Client: The target is bacterial methylmalonyl-CoA epimerase: MIKRVDHLGVAVPDLDGAVEVWRDVLGLELEGYETVADQGVRVAKLKAGDDIIELLEPMSADSPIAKFLGKRGAGMHHLCLEVDDLESTLARFKERGLALIDEVPRIGAGGHRIAFVHPRSTGGVLVELSELAS

The starting nanobody, numbered sequentially along its chain: EVQLQASGGGFVQPGGSLRLSCAASGADVDDGLIGWFRQAPGKEREFVSAIKYFPIVVHYYADSVKGRFTISRDNSKNTVYLQMNSLRAEDTATYYCAWTRGFRPTGDWDYWGQGTQVTVSS

The predicted pose of the binder on its target:
């Protein structure tokens, strides 16, 4: 079952410049930086209270974030939803005919179990499912 | 239409390594999967590995090659590599590069390259 929004991912061409806006102008708290090597992305995590915004900068032209920026410009890249049981959620979504990029869980950058739903099933939104940390 | 050029096959001793290359060209190549299949004489063609690039990078491996083979994609040049380590006699086959518009490595693939021979023998 989906429990909450875990974070929003925002694609940006320049991470430092974006952090100046989101932290210094919008007033969000910078929690830290992370590299997601398998996606070729540098990430800045910012908090708005309990909610997280992840700013995503491509590390090279090879990153799918670079292609996203070229096709769509800077903007919202994905929505991550926290679930309590990833396997049962994926099984239910598969039975209901959603286009699952991942039919079984895999390990994401933070060590969490994750899976992606293809945007064609959700009106153009790349949806990440992340299993609750216990 | 997608065009695929595979290269890098050869002879190698058991335990050795080879790196295969697949150069892909065509409209919307990035929107599908590039993958590797292999076929030994007298056997059916079998899936080896695939990579999805967009909207996120996903790597797929057959169980028989997991931990030994690594699929990767080169910067900006729609070129995919299959690094094959710890090669065994049963890896001997013709290796084919293929492309599909699908979002997972299932079903029939849309375009196929010419094969490259890998022979693992003492």
């Amino acid at each position: 079952m989906i429990k909450r929004v875990d974070h929003l991912g925002v694609a940006v061409p320049d991470l430092d410049g974006a952090v100046e806006v989101w932290r210094d102008v919008l007033g969000l708290e910078l929690e830290g930086y992370e590299t997601v090597a398998d996606q070729g992305v540098r990430v800045a995590k910012l908090k708005a209270g309990d909610d997280i915004i992840e700013l995503l900068e491509p590390m090279s032209a090879d990153s799918p974030i670079a292609k996203f920026l070229g096709k769509r410009g800077a903007g919202m890249h994905h929505l991550c939803l926290e679930v309590d049981d990833l396997e049962s959620t994926l099984a239910r979504f598969k039975e209901r005919g959603l286009a699952l990029i991942d039919e079984v869980p895999r390990i994401g950058a933070g060590g969490h179990r994750i899976a992606f739903v293809h945007p064609r099933s959700t009106g153009g939104v790349l949806v990440e499912l992340s299993e609750l940390a216990s | 239409e997608v065009q695929l050029q595979a290269s890098g096959g050869g002879f190698v001793q058991p335990g050795g390594s080879l790196r295969l290359s697949c150069a892909a060209s065509g409209a919307d190549v990035d929107d599908g999967l590039i993958g590797w299949f292999r076929q030994a004489p007298g056997k059916e063609r079998e899936f080896v590995s695939a990579i999805k690039y967009f909207p996120i990078v996903v790597h797929y491996y057959a169980d028989s090659v997991k931990g030994r083979f690594t699929i990767s994609r080169d910067n900006s040049k729609n070129t995919v590599y299959l690094q094959m380590n710890s090669l065994r006699a049963e890896d001997t086959a013709t290796y084919y590069c293929a492309w599909t518009r699908g979002f997972r490595p299932t079903g029939d693939w849309d375009y196929w390259g010419q094969g490259t021979q890998v022979t693992v023998s003492s």

Consultant: All structures and binding effects here are computed rather than measured.

Client: What happens with Asp30Gly, Ile56Thr, Val58Ala and Phe103Tyr in the binder?

Consultant: Predicted affinity falls sharply. Originally, Asp30 forms a salt bridge with the target's Lys67, Ile56 rests on its Phe116, and Phe103 lies against its Ala99, Leu100, His118 and Arg120, while Val58 only grazes the surface. Losing a charge and some hydrophobic surface could be costly, but the variant has no reliable placement, so the cause stays open.

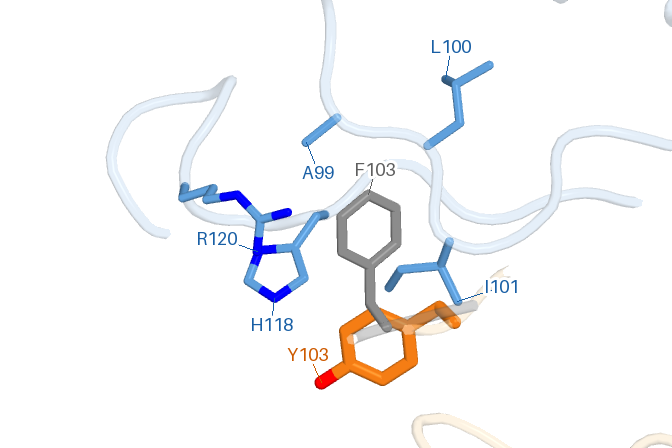
Binder Phe103Tyr near target Ala99, Leu100, His118 and Arg120, with the old side chain gray, the new one orange and target residues blue. In every panel, a dashed line is a polar contact in that particular model; the text goes by what most predictions agree on, which may be fewer bonds.

Client: And Asp31Ala, Tyr53Phe and Ile56Leu?

Consultant: A large predicted loss, again without a dependable bound structure. Alanine cannot keep Asp31's salt bridges to target Lys67 and Lys71. Phenylalanine lacks the hydroxyl with which Tyr53 hydrogen-bonds to the backbone of target Asp62 and Ser63, and leucine reshapes the side chain facing target Phe116. Their effects cannot be separated.

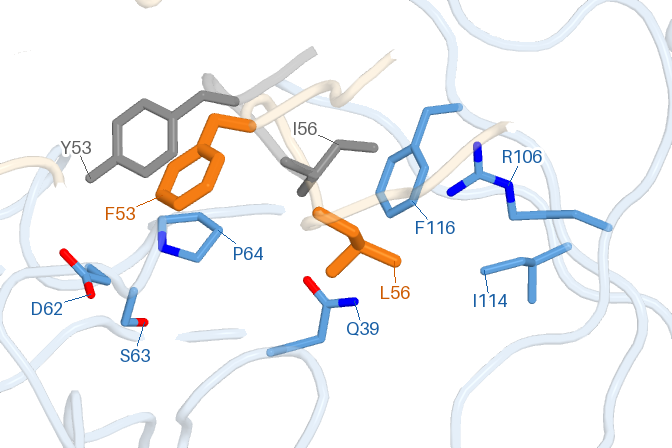
Binder Tyr53Phe and Ile56Leu near target Asp62, Ser63, Pro64 and Phe116.

Client: What about Val57Leu and Val58Ile in CDR2?

Consultant: They are predicted to strengthen binding, and this design becomes the running best. Leu57 keeps the backbone hydrogen bond to target Gln39 and the contact with target Pro64, though it no longer packs against Gln39. Ile58 reaches target Arg106, which valine hardly met, so the extra carbon may fill spare room. Elsewhere, binder Phe54 gains target Lys71, and binder Phe103 leaves target Leu100.

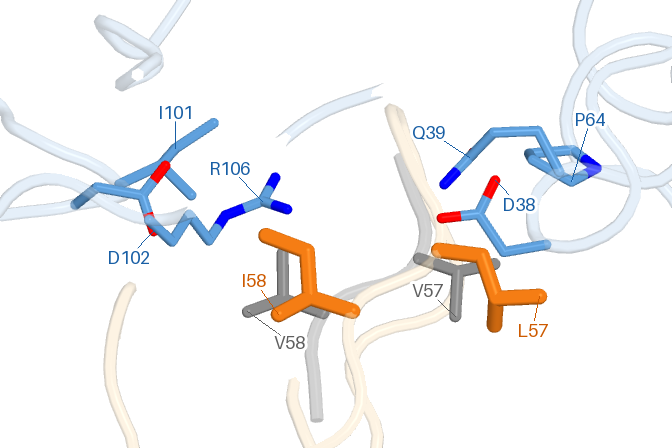
Binder Val57Leu and Val58Ile near target Gln39, Pro64 and Arg106.

Client: On that background, how do Tyr53Arg, Ile56Phe and Phe103Thr fare?

Consultant: They are predicted to weaken binding greatly. Arginine replaces a ring lying along target Asp62, Ser63, Pro64 and Lys67, and might be repelled by that lysine. Phe56 could crowd target Phe116, while Thr103 offers less surface to target Ala99 and His118. With no trustworthy model of the complex, these remain guesses.

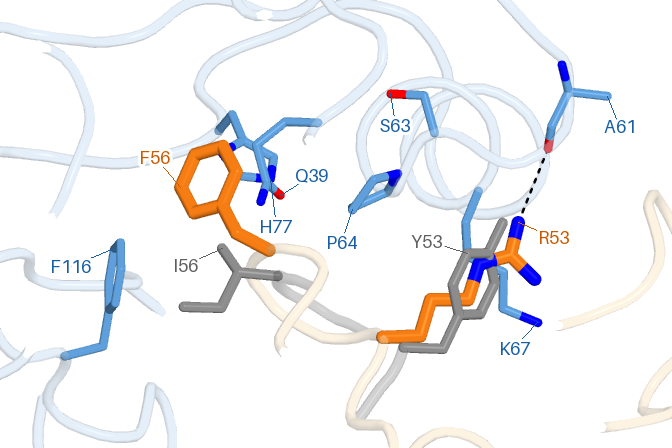
Binder Tyr53Arg and Ile56Phe near target Ser63, Pro64, Lys67 and Phe116.

Client: How about Phe54Met, Pro55Ala and Arg104Lys?

Consultant: Predicted affinity drops steeply, and the binder's position is uncertain. In the running best, Phe54 covers the target's Lys67, Phe68 and Lys71. Pro55 touches its Ile101 and Leu126 and makes a backbone hydrogen bond to its His77. Arg104 pairs with target Glu103 and bonds to the backbone of target Leu100. The more flexible replacements may hold this arrangement poorly.

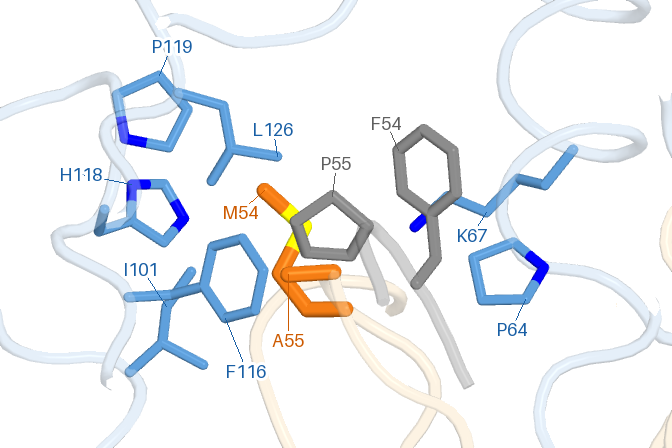
Binder Phe54Met and Pro55Ala near target Lys67, Ile101 and Leu126.

Client: What do Tyr53Phe, Phe54Tyr, Phe103Leu and Asp110Glu do?

Consultant: They bring a predicted gain, and all are carried into the new running best. Phe53 gives up the hydrogen bond to target Ser63 but keeps its packing, suggesting that the hydroxyl is dispensable. Tyr54 covers the same helical patch as before. Leu103 retains target Ala99 and His118 but loses target Arg120, and position 110 stays off the interface. These contacts do not explain the improvement.

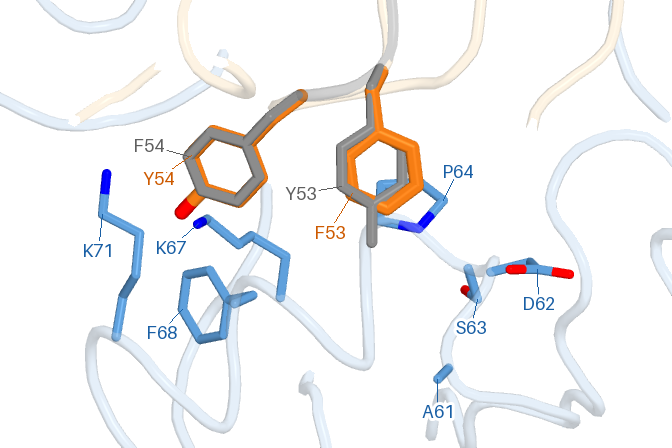
Binder Tyr53Phe and Phe54Tyr near target Asp62, Ser63, Pro64, Lys67, Phe68 and Lys71.

Client: And Phe53Ser with Pro55Glu?

Consultant: Binding is predicted to weaken. Serine only brushes target Pro64 and Lys67, where the ring lay snugly. Glu55 adds a hydrogen bond to target His118, but no longer rests on target Ile101, and binder Tyr54 slips off target Phe68. The lost packing probably outweighs the new polar contact.

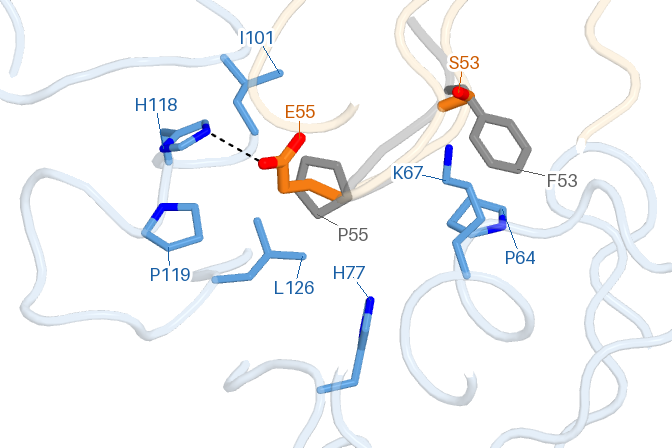
Binder Pro55Glu and Phe53Ser near target Pro64, Lys67, Ile101 and His118.

Client: What follows from Asp30Glu, Ile58Asn, Arg101Leu and Arg104Phe?

Consultant: A heavy predicted loss, with no credible binding geometry. Phenylalanine cannot reproduce Arg104's salt bridge to target Glu103, and asparagine puts a polar group where Ile58 leans on target Arg106. Either might matter. Glu30 keeps the charge that pairs with target Lys67, and binder Arg101 has little contact to lose.

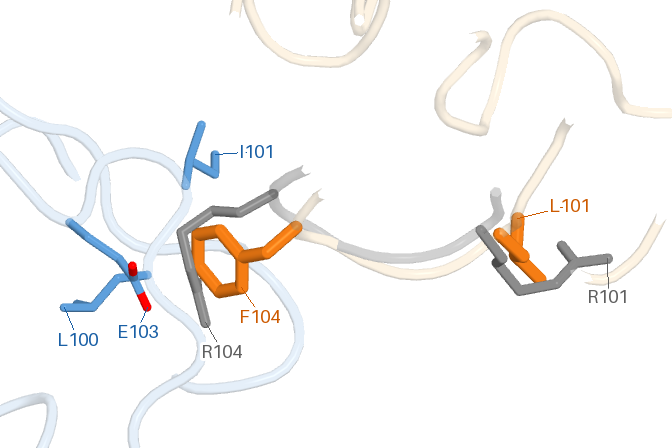
Binder Arg104Phe and Arg101Leu near target Leu100, Ile101 and Glu103.

Client: What about Ile56Val and Arg101Gln?

Consultant: Predicted affinity is essentially unchanged, so the running best stays. Valine still meets target Phe116, suggesting that a smaller branched hydrophobe suffices there. Gln101 loses only a glancing contact with target Arg120, and binder Pro55 picks up target Pro119.

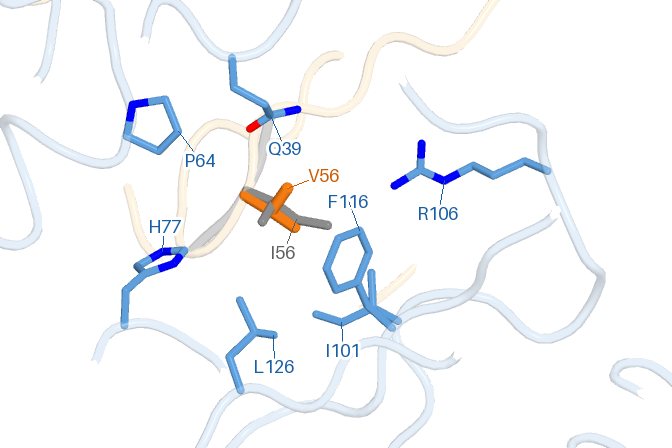
Binder Ile56Val near target Gln39, Ile101 and Phe116.

Client: How do Tyr54Phe, Leu57Ile and Leu103Asp compare?

Consultant: They are predicted to weaken binding substantially. Asp103 forms a salt bridge with target Arg120 but abandons target Ala99 and His118. Phe54 trades target Lys71 for Pro64, Ile57 adds packing against target Gln39, and binder Pro55 loses its bond to target His77. The new charge pair may be a poor exchange for hydrophobic contact at 103, though that substitution is not isolated.

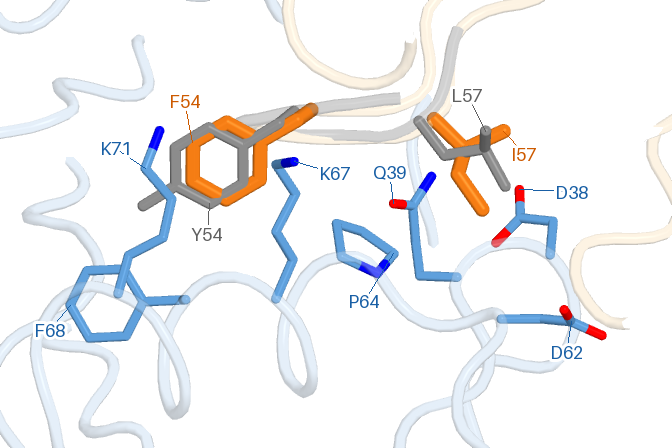
Binder Tyr54Phe and Leu57Ile near target Gln39, Pro64, Lys67, Phe68 and Lys71.

Client: And Tyr54Ile, Ile56Val, Arg101Gln and Arg104Lys together?

Consultant: Predicted affinity falls a long way. Val56 and Gln101 were neutral as a pair, which points toward the other substitutions. Ile54 holds target Lys67 but misses Phe68 and Lys71. Lys104 keeps the salt bridge to target Glu103, yet loses the bond to target Leu100's backbone and approaches the like-charged target Lys94. Charge alone may not replace arginine's reach and hydrogen bonding.

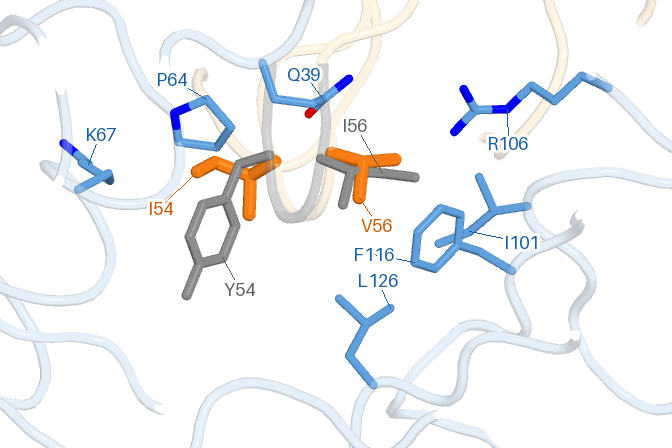
Binder Ile56Val and Tyr54Ile near target Pro64, Lys67 and Phe116.

Client: What happens with Leu57Ala, Ile58Val, Arg101Glu and Arg104Ser?

Consultant: The predicted loss is large. Ala57 keeps its backbone bond to target Gln39 but falls short of target Pro64, and Val58 retreats from target Arg106. Ser104 loses arginine's salt bridge and its hydrogen bond to the target backbone, while Glu101 remains marginal. Shortening these side chains probably leaves too little contact.

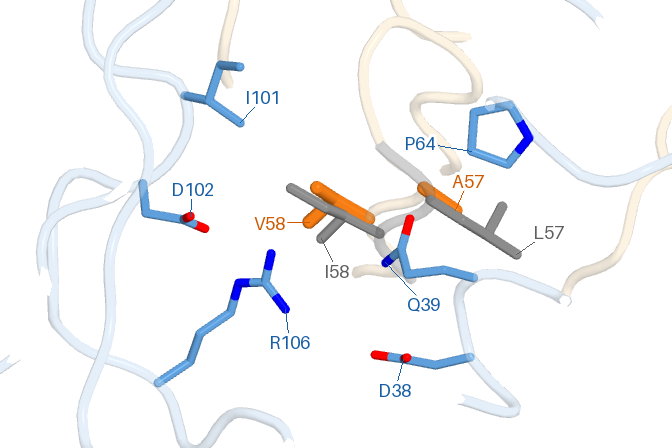
Binder Leu57Ala and Ile58Val near target Gln39, Pro64 and Arg106.

Client: What about Ile34Met, Lys52Leu and Trp109Tyr?

Consultant: Predicted affinity rises, making this the running best. Leu52 sits against target Ile101 as lysine did, and an uncharged side chain plausibly suits that hydrophobic neighbor better. Positions 34 and 109 make no lasting target contact, but could influence loop shape. Binder Asp28 gains salt bridges to target Lys67 and Lys71, and binder Pro55 meets target Pro119. No single substitution can be credited.

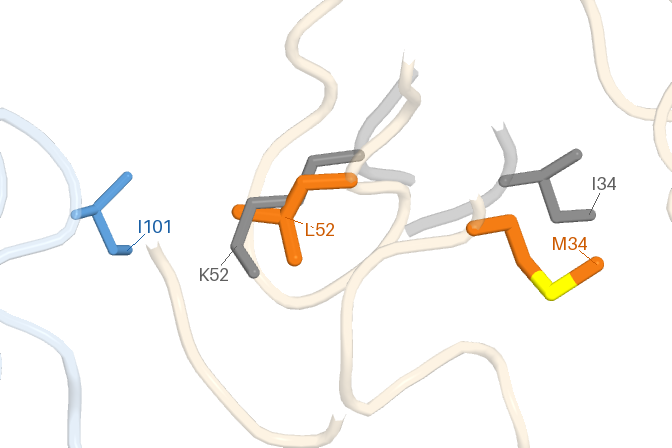
Binder Lys52Leu and Ile34Met, with target Ile101.

Client: From there, what do Asp28His, Asp31Asn, Phe53Glu and Arg104Val do?

Consultant: They are predicted to weaken binding. His28 and Asn31 give up their salt bridges to the target's lysines, although Asn31 adds a hydrogen bond to target Arg120. Glu53 pairs with target Lys67 at the expense of the ring's packing, and Val104 scarcely reaches target Glu103. The new polar contacts apparently fail to repay those losses.

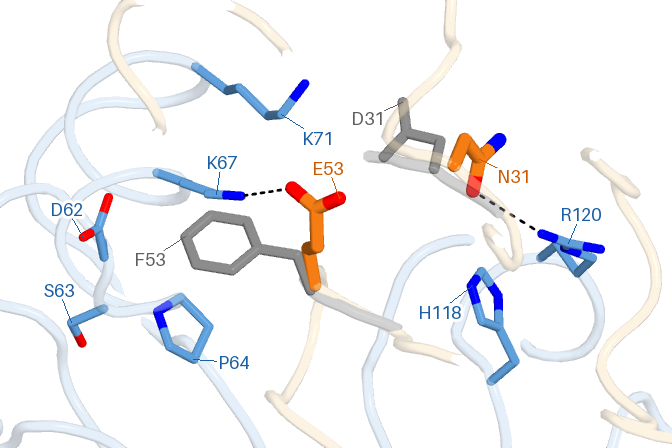
Binder Phe53Glu and Asp31Asn near target Pro64, Lys67, Lys71 and Arg120.

Client: And Phe53Val, Ile56Thr and Leu103Ile?

Consultant: Predicted affinity declines severely. Val53 retains only a faint touch on target Pro64, and binder Asp28 loses its salt bridge to target Lys67. Thr56 stays on target Phe116 and hydrogen-bonds to target Gln39, while Ile103 swaps target Ile101 for Leu100. The missing ring at 53 looks the likeliest cause, since the other positions keep much of their contact.

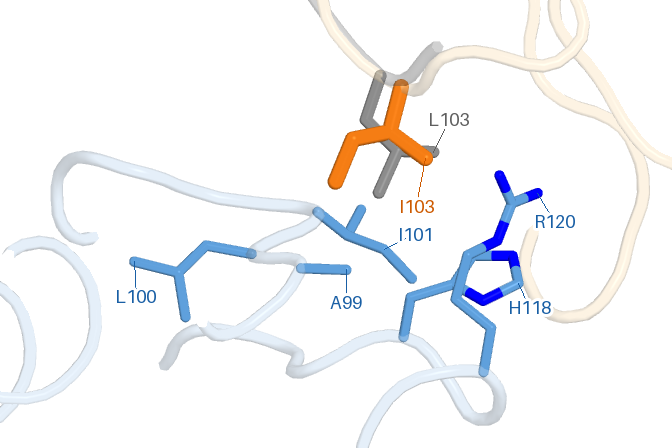
Binder Leu103Ile near target Ala99, Leu100, Ile101 and His118.

Client: How do Ile58Glu and Arg104Trp fare?

Consultant: They give a large predicted loss. Glu58 forms a salt bridge with target Arg106, but also lies near target Asp102, which may repel it. Trp104 touches and hydrogen-bonds to target Glu103, yet lacks arginine's salt bridge and its bonds to the backbone of target Leu100 and Ile101.

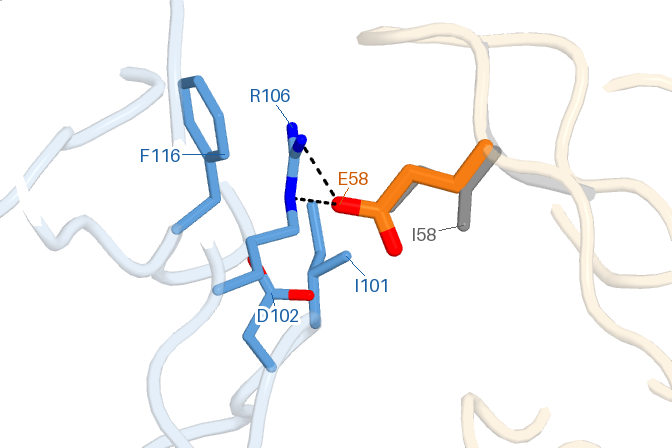
Binder Ile58Glu near target Asp102 and Arg106.

Client: Which design is best overall?

Consultant: The one combining Ile34Met, Lys52Leu, Tyr53Phe, Phe54Tyr, Val57Leu, Val58Ile, Phe103Leu, Trp109Tyr and Asp110Glu. It is predicted to bind far more strongly than the start, and its interface is modelled with confidence.

Its sequence: EVQLQASGGGFVQPGGSLRLSCAASGADVDDGLMGWFRQAPGKEREFVSAILFYPILIHYYADSVKGRFTISRDNSKNTVYLQMNSLRAEDTATYYCAWTRGLRPTGDYEYWGQGTQVTVSS

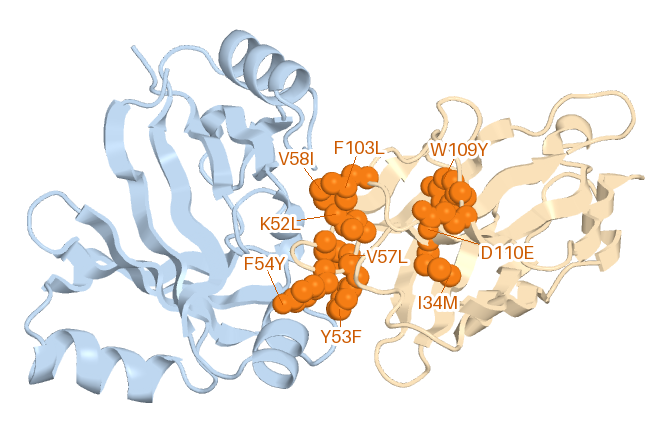
The whole final complex, with the target pale blue, the binder pale orange and side chains that differ from the start as orange spheres.

Client: So what does this target want from a binder?

Consultant: The predictions favor a largely hydrophobic CDR2 flanked by matched charges. Aromatic rings at binder positions 53 and 54 cover the target from Asp62 to Lys71. Pro55 fits against the target's Ile101, Pro119 and Leu126, and isoleucine or valine at 56 suits its Phe116. Leu52, Leu57 and Ile58 meet its Ile101, Pro64 and Arg106, respectively.

Around that core, they favor CDR1 aspartates at 28, 30 and 31 facing target Lys67 and Lys71. In CDR3, they favor leucine at 103 against target Ala99 and His118, and arginine at 104 to engage both target Glu103 and the nearby backbone.

They disfavor removing the rings at 53 or 54, replacing Arg104, or trading hydrophobic packing for a salt bridge at 53, 58 or 103. Those substitutions always came with others, so each warning is an inference from a recurring pattern.